User: The target is an Hpt domain-containing protein from Flavobacterium sp.

Target sequence: MAINYNLAKVFALADGDTDFVLKIARIFVEDVPKDLKELEKAIKQKKYEEAFLFAHKIKPSLELFGMLITHDDIILIESWAQLKGKRKEIAATFDSIKIQIGKAIKEIKKDYSIQ

Starting nanobody, numbered sequentially: QVQLQESGGGLVQPGGSLRLSCAASGSIFSLNIAGWYRQAPGKQREPVAISSNKGVTLYAEPVKGRFTISRDNAQNKVYLQMNSLKPEDTAVYYCWLFDASTLEESWGQGTQVTVSS

Predicted complex (target, then binder):
């Protein structure tokens, strides 16, 4: 039983197509960490437009994988970027996002035997 | 469906104060992230203050130190205390809420704030 993600929506759509579910899991594992690294870089450099874009790009994946608390944290990052905030205002929020996505990816890789 | 109703706007002289209130109602409601946006004539709607359900608050630079967002989760209300008001604060102020349980945002109808000498 997965603790850090939920693919119930994907399983309902797949209707027994396990290859479809595996494909979705591989895309998450491949793409989300790349976008998260770009988001981290943009936050450190106070590149607010890039931070908003990468947070916005990650958001649908968090919804699809049932990561609702992390999705809330991503919304807060988007708001921070629009407000052109200080890094200290969202440092803890971003650290939580990194931890939660990292835990989900580790669990997804184990559950679906992904390298 | 979450419904939002703002109140507390009006006409005030520069240096004055106003307190905006936003009441949230609906059959299923979760006040996760809430805030205030404003739209001045001829400008795009912009965020002013955002409050998370985890105690994080964010403010636009022009209002820092003058505006304070607060919330009353028991009454499903969010407030904006606006002090030291300036003519450039003149705008329609909108309550905004993001409900994490439905992944939907909601907007109030807006309340006019006019700061004029």
């Amino acid at each position: 039983m997965a603790i850090n993600y939920n693919l119930a929506k994907v399983f309902a759509l797949a209707d027994g197509d396990t290859d479809f579910v595996l494909k979705i899991a591989r895309i998450f594992v491949e793409d989300v960490p790349k976008d998260l690294k770009e988001l981290e870089k943009a936050i450190k450099q106070k590149k607010y437009e890039e931070a908003f874009l990468f947070a916005h790009k990650i958001k649908p994946s968090l919804e699809l994988f049932g990561m609702l608390i992390t999705h809330d944290d991503i919304i807060l990052i988007e708001s921070w970027a629009q407000l052109k905030g200080k890094r200290k205002e969202i440092a803890a929020t971003f650290d939580s996002i990194k931890i939660q996505i990292g835990k989900a990816i580790k669990e997804i890789k184990k559950d679906y035997s992904i390298q | 469906q979450v419904q939002l109703q703002e109140s507390g706007g009006g006409l005030v002289q520069p240096g004055g104060s106003l307190r905006l209130s936003c009441a949230a109602s609906g059959s299923i409601f979760s006040l996760n992230i809430a805030g205030w946006y404003r739209q001045a004539p001829g400008k795009q709607r912009e965020p002013v203050a955002i409050s998370s359900n985890k105690g994080v608050t964010l403010y636009a630079e022009p209002v820092k130190g003058r505006f304070t967002i607060s919330r009353d989760n028991a009454q499903n209300k969010v407030y904006l205390q606006m002090n030291s008001l300036k003519p450039e604060d003149t705008a329609v102020y909108y309550c905004w809420l993001f409900d994490a349980s439905t992944l939907e945002e909601s907007w109030g109808q807006g309340t006019q704030v006019t700061v004029s000498s």

Reply: All structures and binding outcomes here are computed rather than measured.

User: The first mutant combines N32→Y and V56→Y in the binder. N32 grazes the target's D72, and V56 rests on its L76. What happens?

Reply: The pair is expected to reduce affinity sharply, and no reliable complex emerges. Two large rings may crowd the interface, though either could be responsible.

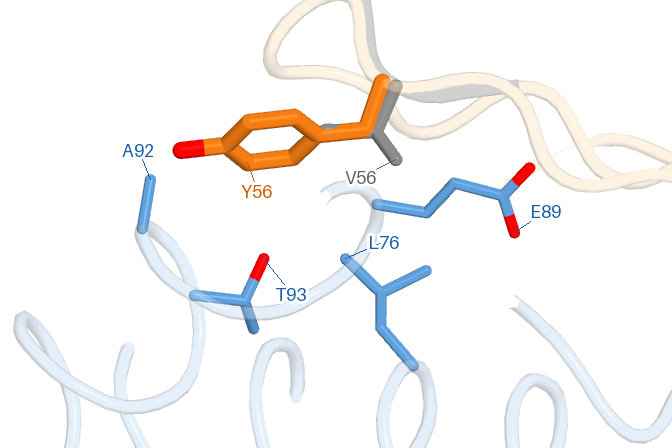
V56→Y near target L76 and E89, with the old side chain gray, the new orange and target residues blue. The close-ups each come from a single predicted structure, whose polar contacts are dashed; a bond that most other predictions lack is treated as absent in the text.

User: What about A100→K with L103→F in CDR3? A100 brushes target L68 and D72, while L103 lies against E63, L68 and H71.

Reply: This comes out far ahead in the prediction and becomes the best design so far. K100 forms a salt bridge with target D72 and hydrogen bonds to H71 and the L68 backbone. F103 keeps leucine's partners, and binder Y37 gains a hydrogen bond to target Q82. Lysine plausibly suits this acidic spot, but the ring may also contribute.

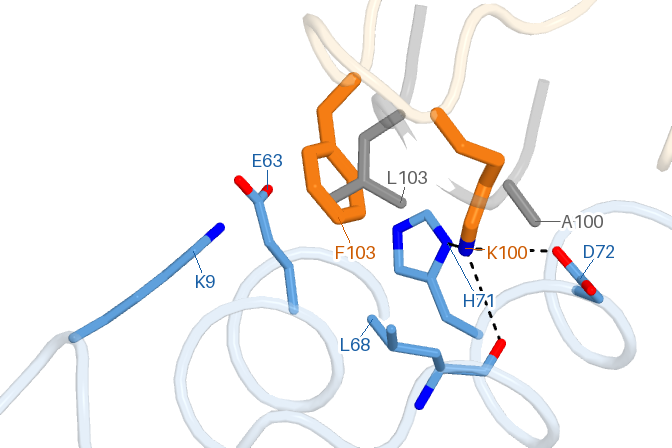
A100→K and L103→F beside target E63, L68, H71 and D72.

User: Keeping those, what do N32→H and L58→M do? N32 skims target D72, and L58 nestles among L76, S79, W80, L83 and E89.

Reply: They are predicted to be strongly deleterious, leaving the binding mode uncertain. Flexible methionine might fit that largely hydrophobic patch less snugly.

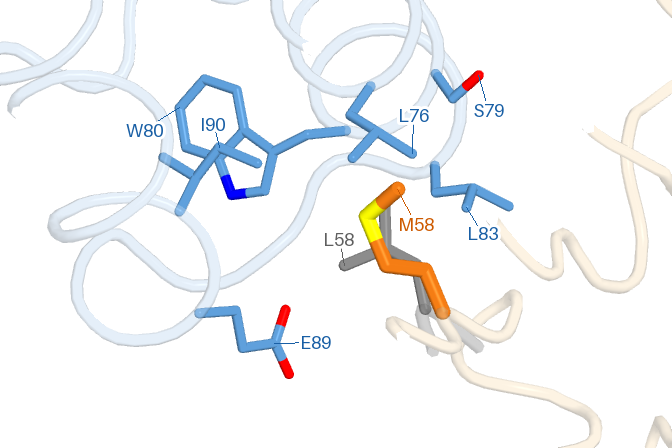
L58→M among target L76, W80 and L83.

User: And I50→L with F98→Y? I50 touches target S79, and F98 leans on H71 and I75.

Reply: Predicted affinity falls steeply despite the conservative swaps. With no trustworthy placement of the binder, the cause is unclear.

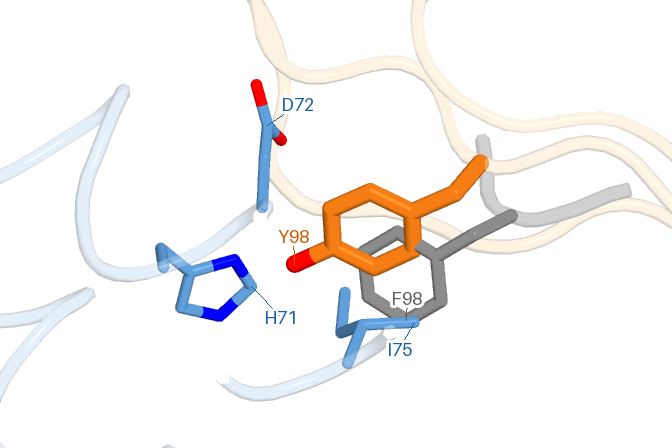
F98→Y near target H71, D72 and I75.

User: Suppose L58→F accompanies F103→W. L58 sits on the target's W80 patch, and F103 covers E63, L68 and H71.

Reply: The mutant falls far behind in the prediction, without a dependable pose. Both side chains grow, perhaps beyond the available room.

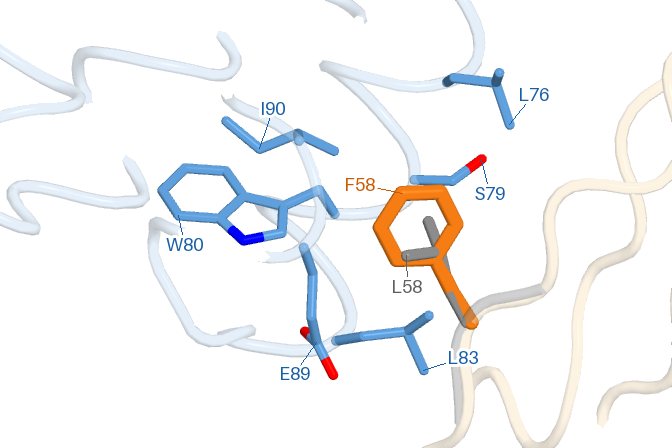
L58→F near target W80 and L83, laid onto the earlier design's pose.

User: How about L58→F, on that same patch, with K54→E? K54 forms a salt bridge with target D73.

Reply: A large loss of affinity is expected, and the complex is unresolved. Glutamate could repel D73, although L58→F may hurt too.

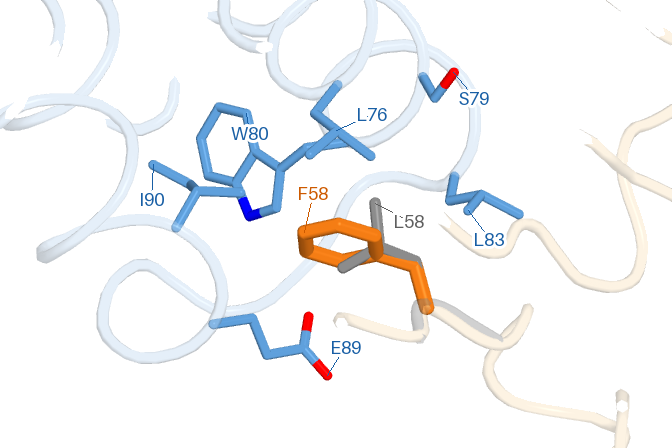
L58→F beside target L76, W80 and L83, superimposed on the earlier design's pose.

User: What of L58→I with F103→E? L58 contacts the target around W80, and F103 around E63 and L68.

Reply: These are predicted to be highly deleterious, with no convincing arrangement. Glutamate would put negative charge near target E63, and isoleucine's different branching may disturb packing.

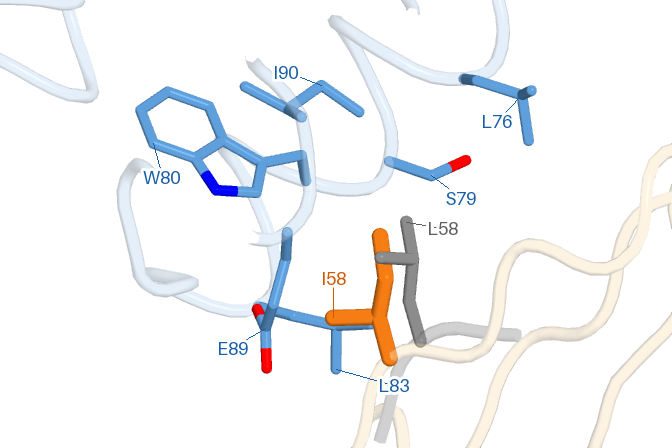
L58→I near target L76, W80 and L83.

User: Next come I33→V and F98→L. I33 lies against target D72 and I75, and F98 against H71 and I75.

Reply: The prediction puts this far behind. V33 touches target D72 and L76 but leaves I75, while L98 meets H71, D72 and I75. Binder Y37 loses its hydrogen bond to target Q82. Smaller hydrophobic side chains may fill the space less well while offering D72 no polar partner.

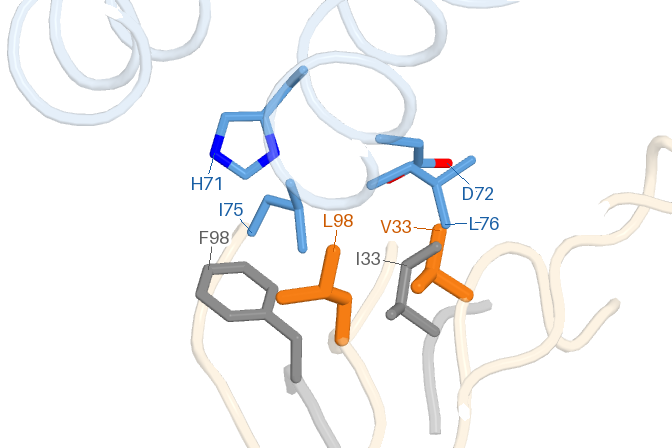
I33→V and F98→L beside target H71, D72, I75 and L76.

User: And I33→Y with F103→L? I33 meets target D72 and I75, and F103 meets E63, L68 and H71.

Reply: Affinity is expected to drop greatly, and the binder finds no clear position. The starting design accommodates L103, so bulky Y33 is the likelier disruption.

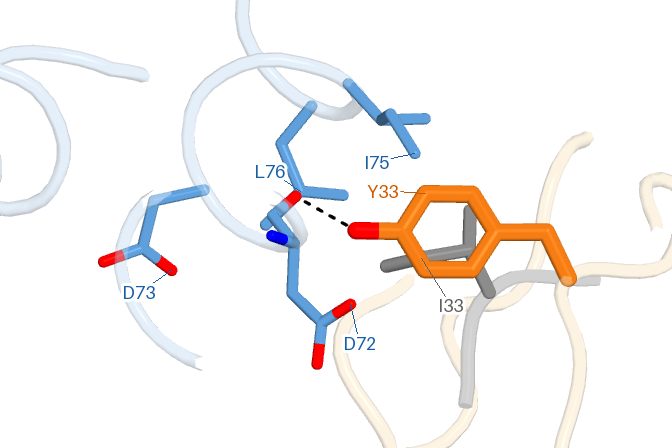
I33→Y near target D72, I75 and L76.

User: What about K54→N and K100→Y? K54 pairs with target D73, while K100 pairs with D72 and hydrogen bonds to H71 and L68.

Reply: The predicted effect is severely deleterious, with no credible complex. Neither replacement can form a salt bridge, suggesting that positive charge matters opposite these aspartates.

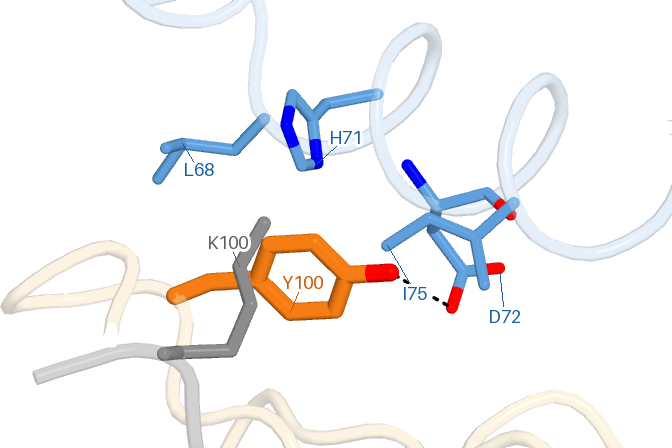
K100→Y near target L68, H71 and D72.

User: Consider N32→I with L58→Y. N32 lightly touches target D72, and L58 occupies the W80 patch.

Reply: This trails badly in the prediction, and its pose is doubtful. Tyrosine may fit poorly, or the binder's CDR1 loop may depend on asparagine.

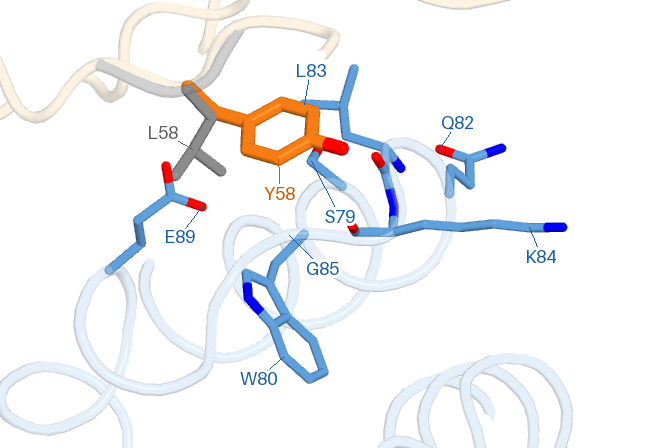
L58→Y near target W80, Q82 and L83, overlaid on the earlier design's pose.

User: How do A34→V and F98→H fare? A34 has no lasting target contact, and F98 rests on target H71 and I75.

Reply: They are expected to enhance affinity, giving a new best design so far. H98 hydrogen bonds to target H71 and still packs against I75, so a compact polar ring seems to suit this mixed surface. V34 makes no consistent contact but could help indirectly.

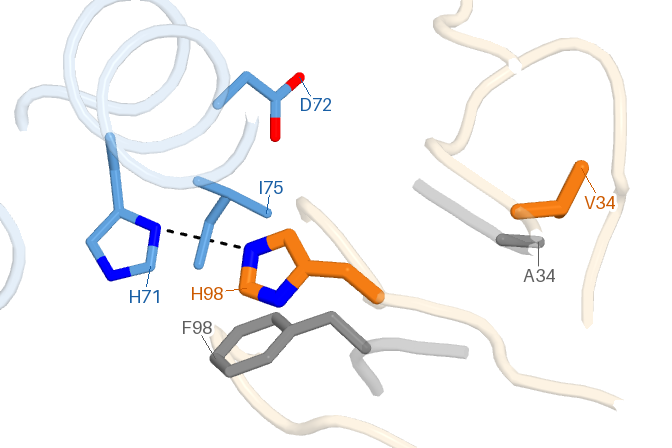
A34→V and F98→H, with target H71, D72 and I75.

User: From that design, what about L58→V and Y59→F? L58 now touches target S79, W80, L83 and E89, and Y59 grazes L83.

Reply: The mutant comes out far behind in the prediction. V58 keeps only target W80 and L83, while F59 still just brushes L83. Valine is probably too short to span the patch.

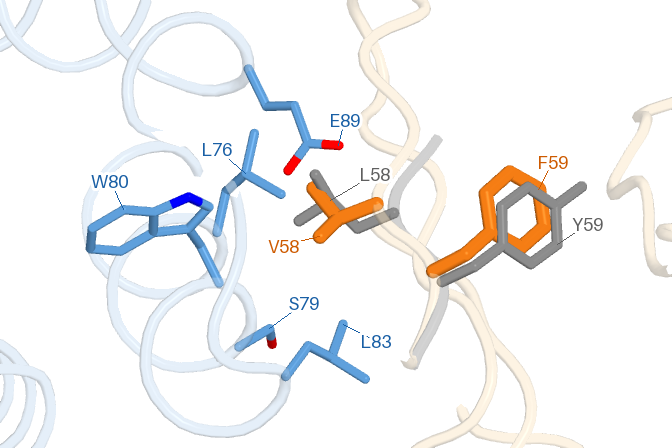
L58→V and Y59→F near target S79, W80, L83 and E89.

User: And S52→F with K54→A? S52 sits against target L76, and K54 pairs with D73.

Reply: They are expected to reduce affinity substantially, with no reliable pose. Alanine cannot keep the salt bridge, and phenylalanine may overfill serine's space.

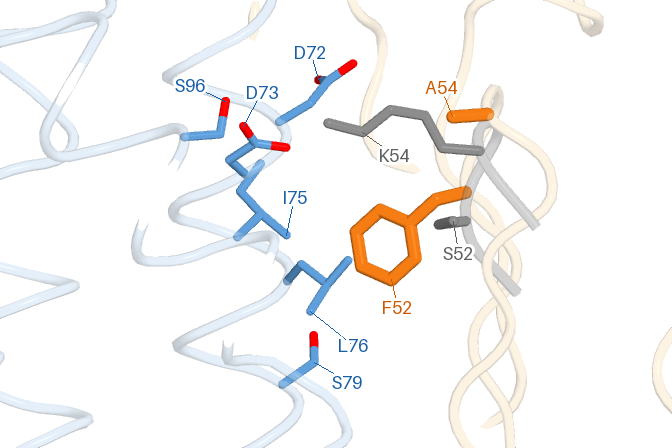
S52→F and K54→A near target D73 and L76.

User: What happens with I33→Y and W96→F? I33 now contacts target D72, I75 and L76, and W96 rests on I75.

Reply: This is predicted to be strongly deleterious, leaving the complex ill defined. Y33 again may be too large, and the smaller F96 might cover I75 less well.

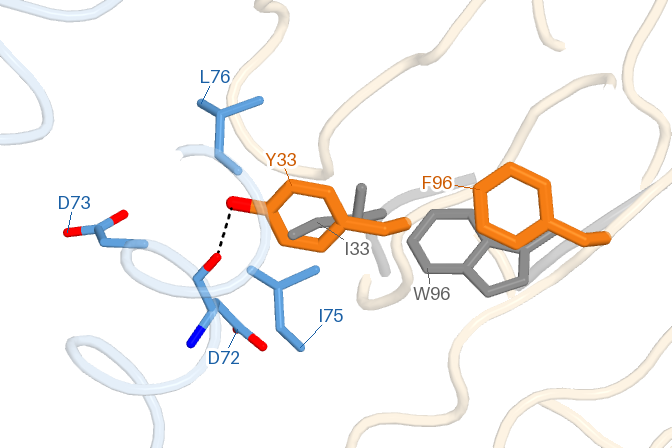
I33→Y and W96→F around target D72, I75 and L76.

User: How about L58→F with F103→V? L58 lies on the target's W80 patch, and F103 on E63, L68 and H71.

Reply: Expected affinity drops sharply, and the binder's placement is uncertain. The ring may crowd one patch while valine underfills the other.

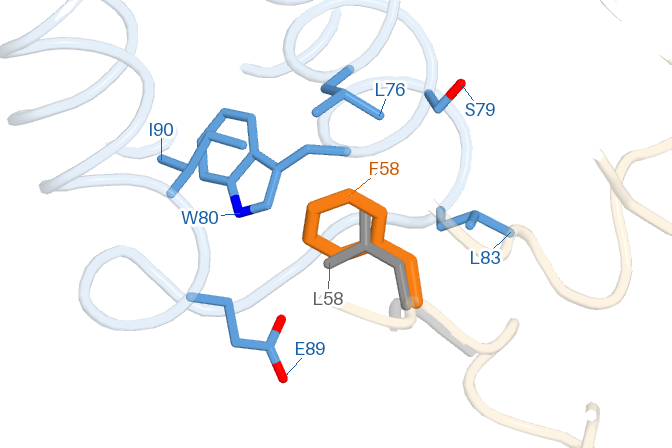
L58→F near target S79, W80 and L83.

User: And I33→T with N53→S? I33 touches target D72, I75 and L76, while N53 has no persistent contact.

Reply: This comes out ahead in the prediction, and both swaps are kept. T33 and S53 each hydrogen bond to target D72, as binder H98 now does too. Small hydroxyl side chains likely suit that carboxylate, making up for isoleucine's lost packing.

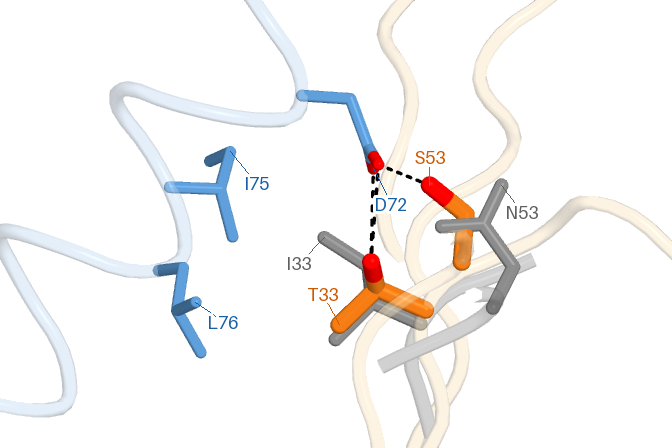
I33→T and N53→S beside target D72, I75 and L76.

User: Which design is best overall?

Reply: That last mutant, which carries I33→T, A34→V, N53→S, F98→H, A100→K and L103→F. It has a confidently modelled interface and is predicted to bind far better than the start.

Final sequence: QVQLQESGGGLVQPGGSLRLSCAASGSIFSLNTVGWYRQAPGKQREPVAISSSKGVTLYAEPVKGRFTISRDNAQNKVYLQMNSLKPEDTAVYYCWLHDKSTFEESWGQGTQVTVSS

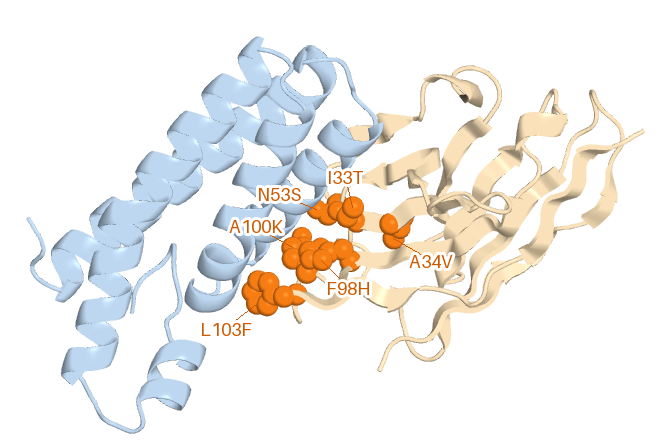
The final complex, with the target pale blue, the binder pale orange and changed side chains as orange spheres.

User: What does this target want from a binder?

Reply: The predictions favor polar partners around target D72: small hydroxyl side chains at binder positions 33 and 53, and histidine at 98, which also hydrogen bonds to H71. They favor lysines near the acidic residues, with binder K54 pairing with target D73 and K64 with E89. K100 stays against D72, although its salt bridge is absent from the final model.

Packing supplies the rest. Binder L58 spans target L76, W80, L83 and E89, small S52 and V56 meet L76, and P47 meets Q82 and L83. Binder W96 covers target I75, and F103 lies over E63, G66, L68 and H71.

Because the swaps come in pairs, individual effects remain inferences. Still, the predictions argue against replacing the binder's L58, N32 or K54, putting large rings at 33, 52 or 56, and placing acidic side chains opposite target D73 or E63.